Mutating a nanobody against a Gammaproteobacteria transporter

The target is a transporter from Gammaproteobacteria, possibly a single domain of it: MERRPLFFSVLLVAGWSACTGAQAQAGGSVDEIARKLQDPGAAMVSVPFQYNYLGSAGPGGDYDNQQFKVQPVIPFVGERGKFLLRPILPYQWNEFPERRHGFGDLFVQGYYIPTHPGQERATEIGFGAAAMIDTAGHDSLGTGKYSLGPAFILVHKAGKWTLGMLGNHLWSVGGDRDRDDVVITNVQPFVAYSLPKGWAINSTSEISYNWEAASGDRWTVPLGLTASKVVPIGRMPVSFGFGGFYNVERPEYANRWTARLSVTLVFPE

The starting nanobody, numbered sequentially along its chain, is: EVQLVESGGGLVQAGESLRLSCAASGSSISRAPVGWYRQPPGKQREGVAAIIQFGIKFYAESVKGRFAISKANAKNTVYLQMNSLRPEDTAVYYCKVGRGGRDYWGQGTQVTVSS

Backbone model:
Amino acid sequence: MERRPLFFSVLLVAGWSACTGAQAQAGGSVDEIARKLQDPGAAMVSVPFQYNYLGSAGPGGDYDNQQFKVQPVIPFVGERGKFLLRPILPYQWNEFPERRHGFGDLFVQGYYIPTHPGQERATEIGFGAAAMIDTAGHDSLGTGKYSLGPAFILVHKAGKWTLGMLGNHLWSVGGDRDRDDVVITNVQPFVAYSLPKGWAINSTSEISYNWEAASGDRWTVPLGLTASKVVPIGRMPVSFGFGGFYNVERPEYANRWTARLSVTLVFPE
Amino acid sequence: EVQLVESGGGLVQAGESLRLSCAASGSSISRAPVGWYRQPPGKQREGVAAIIQFGIKFYAESVKGRFAISKANAKNTVYLQMNSLRPEDTAVYYCKVGRGGRDYWGQGTQVTVSS
């Protein structure tokens, strides 16, 4: 399986002390931005840049892979609700299954959340679709298939907590006839806690179930934590994030653990 | 429970070809990760080729372009086509099927390549 990471990542902060003077100027706005960044349904333009180090892949766990993702969030707000477009484009540096670098499959999600502006609820539910597009540069970097299917988003906010779930199901509908069909269910539960001064702690699990795999190799289940901090750099809020994940369930040859760094450019208003 | 039986080994001259077969029983291998490993004389077992999820094929660098792995789902059998054989390909070749984090191995078949 090309490990298309089906992440809606929440962001880590690697920096801390260099930001103290700027934080005083943007403290309240920084906290609100940090809270919105934990909400995948928020109507806020952002561009996460995420680096993943994928450890202990391949036979004997002897291989490491690397991945860089760009994950813009593009909202369209109307009178009856909002629509969110969330493309994810990966670039990979693999040691396994072969030494290869290049783009992976483009993943695009779209959600409609029927929440009237100004009447937002503690719990929001949206529906939409997801597609995986055969943009990989080499066979070992992608599935060779075009896939699509339904998607959903659920977000609940309670005080400093933001929690919920994203999900989608994909069927291959085209592509290379010599490659395996894609039938995969992705579910991404998350929980986040907002802290003062733009900090947040998040646990997001990007769970997948590959219906086309043998019964013992269908699940991928990561557990992990991230920490992030929003820092004003000039007039632009920027979130810095760091985290790690461990796959408590994984197909044979999948990585065992992930280290993650992220930088998210935020475009409020 | 998967049982694996390899066949097709033997003695050949350098430059010739062999086709190894691995017949599986007890479970279907049509969507399971499958692979071939080899143990050269006096050395540790090493990976040769595999088919993993989404039909992605993996080959060790020493065999790329010469070996080809495939499955015949109707026969529940994995194949390794070995072309342009070299004396250093001499080894006992093993078939492996991965299921649920467990490895199931065949008994092995000897391949000897004389110069």

Nothing here is measured in a lab: the structures are computed, and each outcome is judged by a predicted score for the interface.

1. Q: What happens when the binder's CDR2 takes I to N at position 52 and I to R at position 56? A: The variant is far inferior to the start by the score. I52 originally rests against the target's F96 and Y253, and I56 against P97 and S140. The variant cannot be placed reliably, so its contacts are unknown, but polar side chains plausibly suit this largely hydrophobic patch poorly. The start remains the current lead.

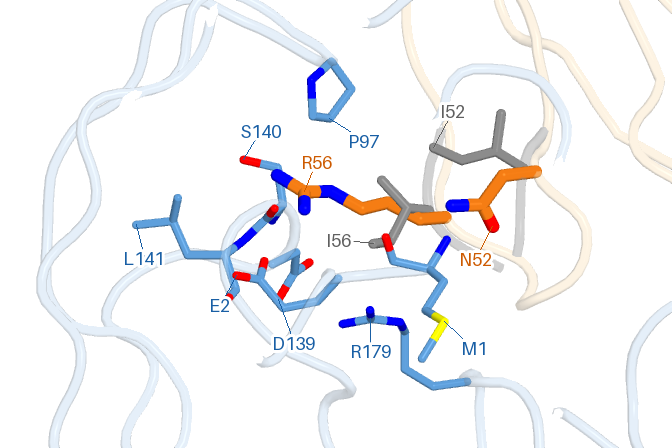
I to N at 52 and I to R at 56, overlaid on the earlier pose near target P97 and S140, with old side chains gray, new ones orange and target residues blue. In every panel, a dashed line is a polar contact in that particular model; a bond that most other predictions lack is treated as absent in the text.

2. Q: How about Q to H at position 53 and F to W at position 54, also in CDR2? A: These mutations are predicted to destabilize the complex and are dropped. Binder Q53 hydrogen-bonds to the target's N210 and D217 backbone, while F54 lies against T143, V182 and N210. No dependable pose emerges. Histidine may miss glutamine's partners, or tryptophan may be too bulky.

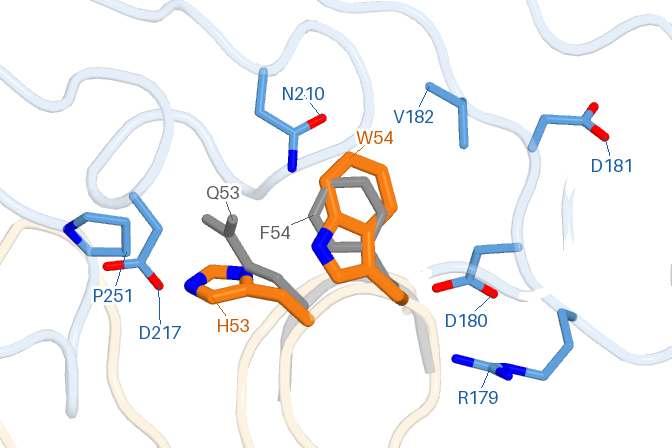
Q to H at 53 and F to W at 54, near target V182, N210 and D217.

3. Q: What comes of I to L at position 56, with G to Y at position 101 in CDR3? A: The pair is superior by the score and becomes the current lead. L56 keeps isoleucine's contacts with the target's P97 and S140, and Y101 settles against G216, which glycine only grazed. Binder Q53 gains a hydrogen bond to target D217, and P33 and A50 gain packing, though K96 loses its bond to target Y253. Added contact surface may help, but neither mutation is tested alone.

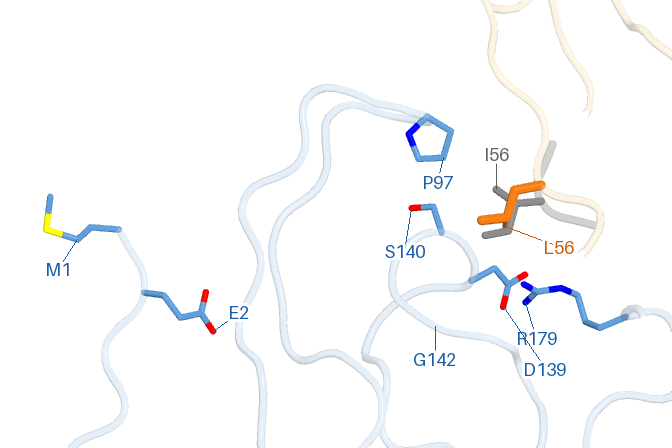
I to L at 56, near target P97 and S140.

4. Q: What if those positions change again, L to Y at position 56 and Y to N at position 101? A: Strong destabilization is predicted, so L56 and Y101 stay. Their packing against the target's P97, S140 and G216 gives way to an uncertain pose. Tyrosine may be too large at 56, and asparagine offers less surface at 101.

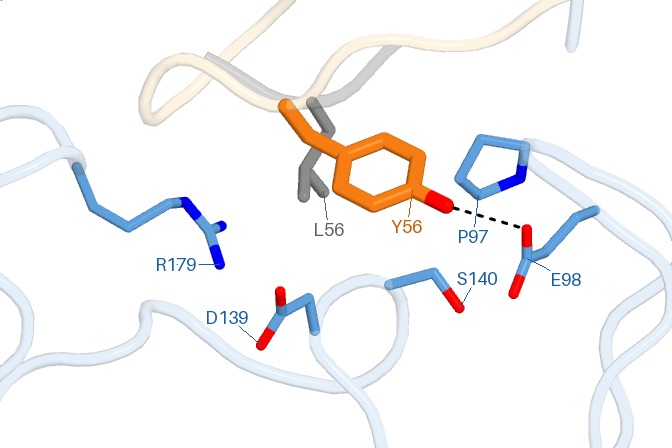
L to Y at 56, near target P97 and S140.

5. Q: What is the effect of A to K at position 32 in CDR1 and K to P at position 57 in CDR2? A: By the score, this design is much inferior to the current lead. The original residues merely brush the target's A214 and P97, respectively, and the variant has no trustworthy placement, so contacts explain little. Proline might distort CDR2, or lysine might crowd CDR1.

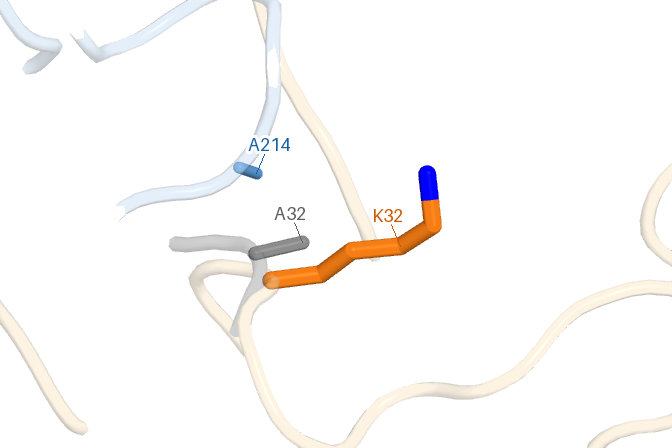
A to K at 32, near target A214.

6. Q: How do I to M at position 52 and Q to P at position 53 fare? A: They are predicted to destabilize the complex severely, and both are discarded. In the current lead, I52 nestles against the target's F96, P97 and Y253, and Q53 bonds to N210 and D217. The new pose is unresolved. Proline cannot make glutamine's side-chain hydrogen bonds, and flexible methionine may fit less snugly than isoleucine.

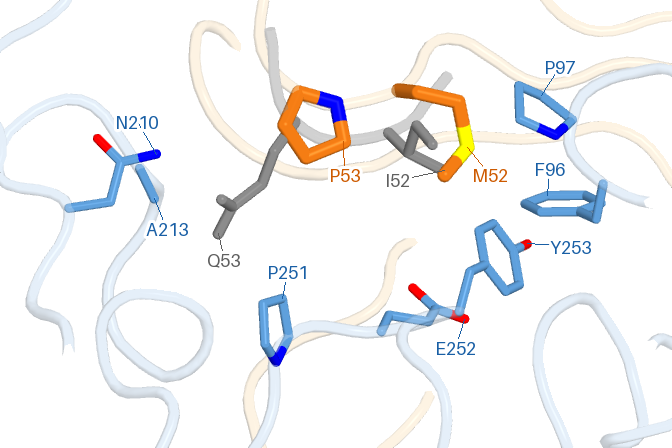
I to M at 52 and Q to P at 53, near target F96, N210 and Y253.

7. Q: What about I to T at position 52 and L to R at position 56? A: The result is far inferior by the score, and the current lead stands. Both original side chains meet the target's P97, but the variant finds no convincing pose. As in trial 1, losing two hydrophobic groups is a plausible cause. Both trials include R56, so position 52 cannot be blamed separately.

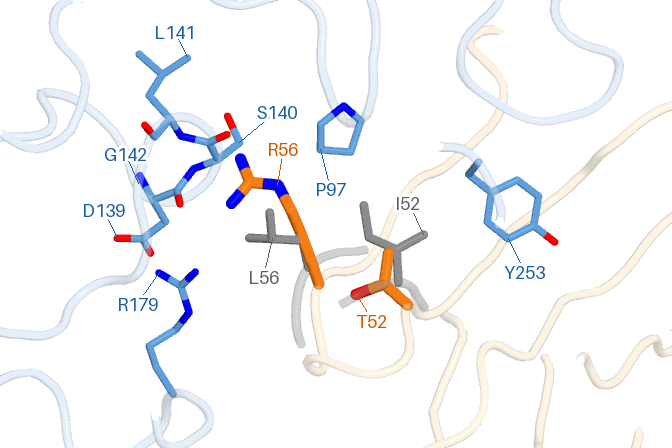
I to T at 52 and L to R at 56, overlaid on the earlier pose near target P97, S140 and Y253.

8. Q: What follows from Q to E at position 53 and L to N at position 56? A: A large destabilization is predicted, and neither is kept. The pose is too uncertain to give contacts. Glutamate would put a negative charge where glutamine bonds to the target's acidic D217, and asparagine would bring a polar amide to leucine's spot beside P97. Either could be costly.

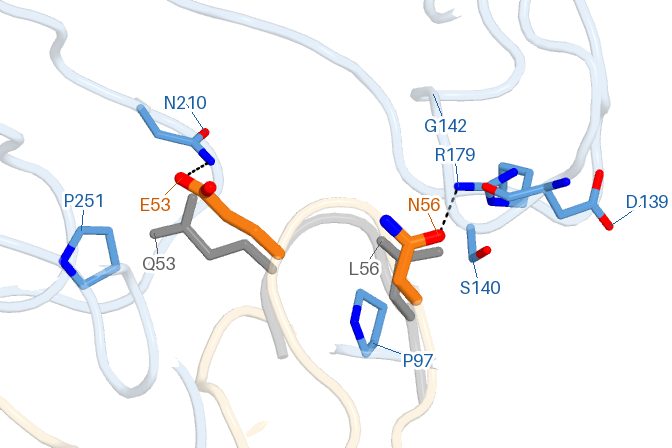
Q to E at 53 and L to N at 56, near target P97, S140 and N210.

9. Q: How does the binder respond to F to W at position 58 in CDR2 and G to S at position 98 in CDR3? A: The mutations are predicted to stabilize the complex, giving a new current lead. W58 preserves phenylalanine's packing against the target's P59, Y63, F96 and P97 and adds a hydrogen bond to Y63, as its ring NH allows. S98 reaches target E252, where glycine had no consistent partner. Either gain could account for the improvement.

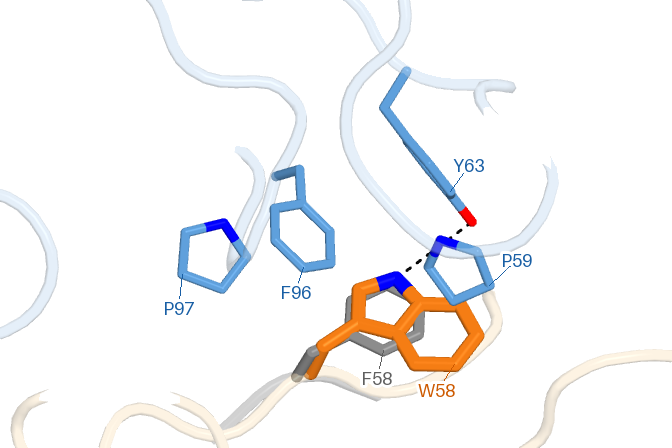
F to W at 58, with target P59, Y63, F96 and P97.

10. Q: What do S to H at position 30 in CDR1 and K to Y at position 57 do? A: The score is essentially unchanged, so the current lead is retained. H30 skims the target's A214, where serine made no lasting contact, and Y57, like lysine, scarcely reaches P97. Binder F54 gains contacts with target T143 and R179, while W58 loses its hydrogen bond. Both mutated positions seem peripheral.

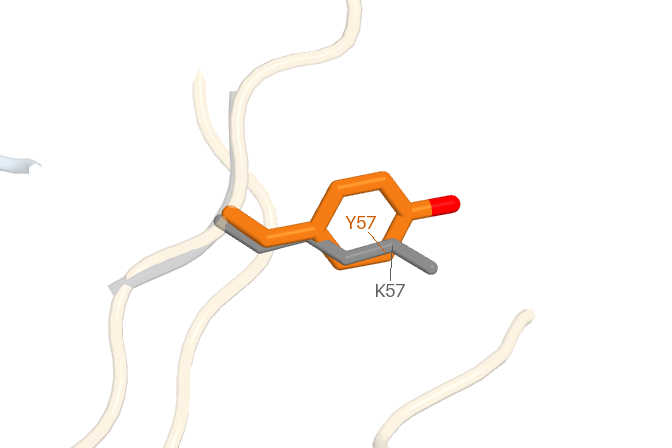
K to Y at 57, with no target residue near enough to draw.

11. Q: And S to K at position 30, with G to R at position 100 in CDR3? A: This one is greatly inferior by the score and is set aside. K30, like serine, has no steady partner. R100 keeps glycine's backbone hydrogen bond to the target's S215 and adds packing there, while binder Q53 loses packing against D217. These small shifts hardly explain the drop, though the loop may need glycine's backbone freedom.

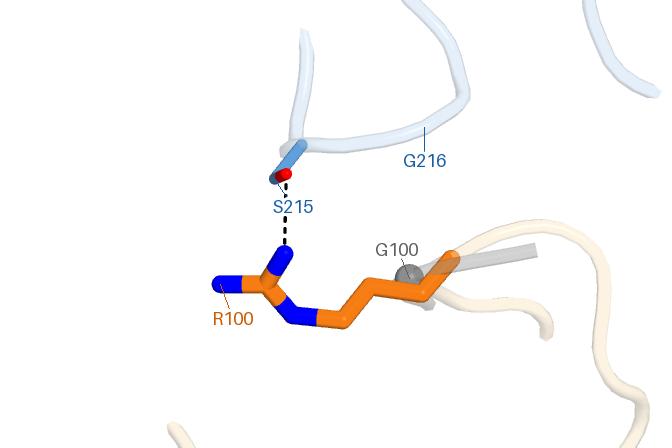
G to R at 100, beside target S215 and G216.

12. Q: Where do R to Q at position 31 in CDR1 and Y to W at position 101 take the design? A: They are predicted to destabilize the complex sharply, so neither goes forward. Binder R31 forms a salt bridge with the target's E212. Neutral Q31 still touches E212 and gains a backbone bond to A214, but the bridge is gone. W101 contacts target E249 instead of G216. The lost charge pair or the relocated ring could be responsible.

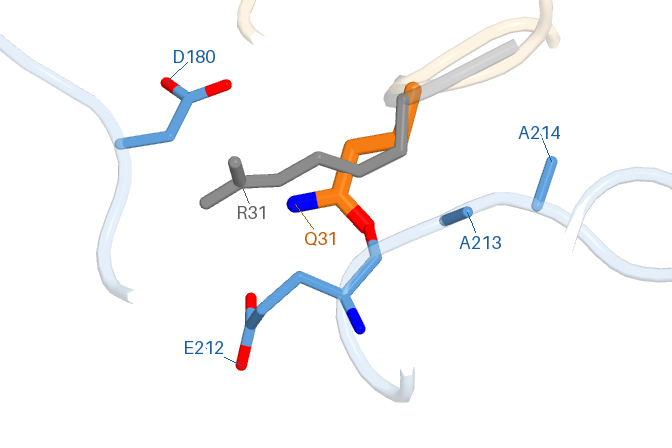
R to Q at 31, near target E212, A213 and A214.

13. Q: What happens with R to P at position 31 and G to T at position 100? A: The current lead is far superior by the score and stays. P31 lies against the target's A213 and A214 but forfeits the E212 salt bridge. T100 hydrogen-bonds to S215 and G216, where glycine bonded only to S215. Elsewhere, binder F54 gains contacts while P33, Q53 and W58 lose some. The extra bonds may not make up for a missing charge or a stiffer CDR3.

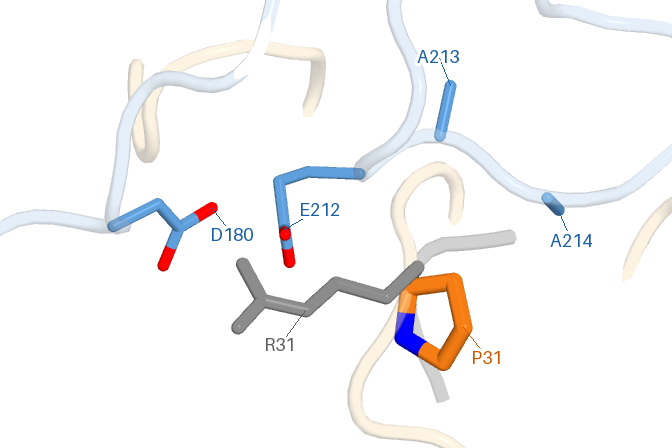
R to P at 31, near target E212, A213 and A214.

14. Q: How about R to K at position 31 and F to G at position 54? A: Stabilization is predicted, and this becomes the current lead. K31 preserves the salt bridge to the target's E212 and adds a hydrogen bond to its backbone, consistent with a preference for positive charge here. F54 by now only brushes target R179, D180, I184 and N210, and G54 still brushes the first two. The ring appears dispensable, though the mutations' separate effects are unknown.

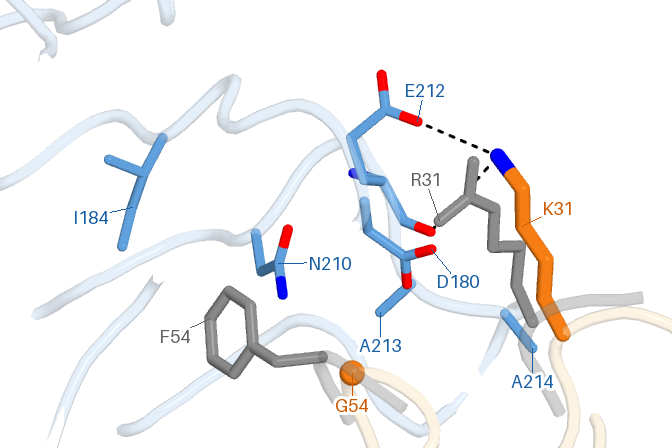
R to K at 31 and F to G at 54, near target D180, N210 and E212.

15. Q: What results from P to H at position 33 in CDR1 and R to Q at position 99 in CDR3? A: The variant is markedly inferior by the score and is not kept. H33 retains proline's packing against the target's D217 and E252 and adds a hydrogen bond to E252. Binder Q99, like arginine, only grazes A214 and S215. However, binder Q53 loses its hydrogen bonds to N210 and the D217 side chain, suggesting that the larger histidine may disturb it.

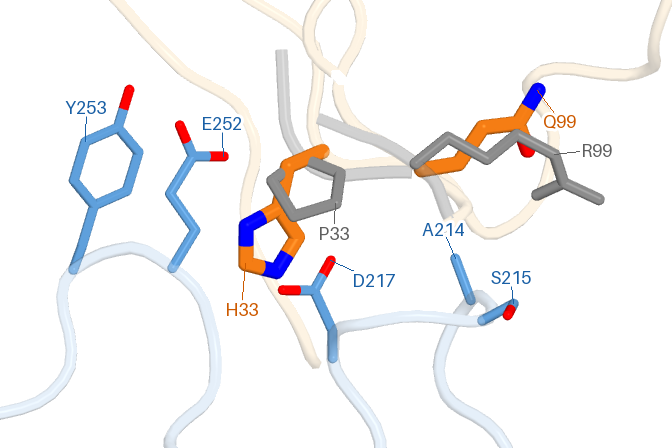
P to H at 33 and R to Q at 99, near target S215, D217 and E252.

The best design overall comes from trial 14 and carries the mutations of trials 3, 9 and 14. It is far superior to the start by the score, with a confidently predicted interface: EVQLVESGGGLVQAGESLRLSCAASGSSISKAPVGWYRQPPGKQREGVAAIIQGGLKWYAESVKGRFAISKANAKNTVYLQMNSLRPEDTAVYYCKVSRGYRDYWGQGTQVTVSS

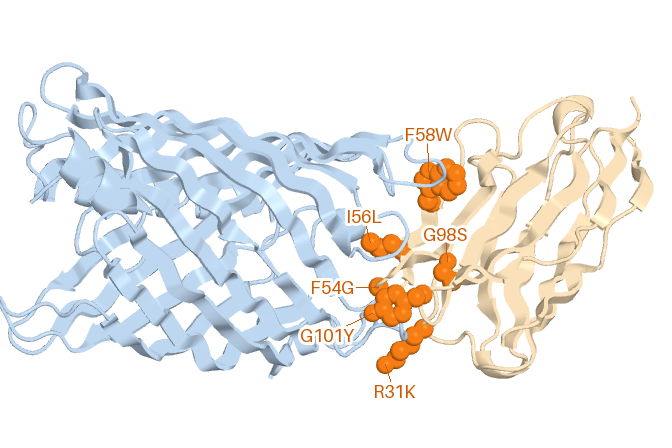
The whole final complex, target pale blue and binder pale orange, with side chains that differ from the start as orange spheres.

What does this target want? Mutations came in pairs, so preferences at single positions are inferences. The predictions favor a hydrophobic CDR2 face against the target's F96 and P97: isoleucine at 52, leucine or isoleucine at 56, and tryptophan at 58, which also bonds to Y63. Binder Y37 adds a hydrogen bond to target Y253.

The target's acidic loops appear to want positive or hydrogen-bonding partners: lysine or arginine at 31 for E212, glutamine at 53 for D217 and nearby N210, and K96 and S98 for E252. The favored design also has proline at 33, glycine at 54, and G100 and Y101 against the target's S215 and G216.

The predictions argue against polar residues at 52 and 56, a bulky ring at 56, replacing Q53 or G100, and removing the charge at 31. A new hydrogen bond, as at 33 or 100, does not guarantee better predicted binding.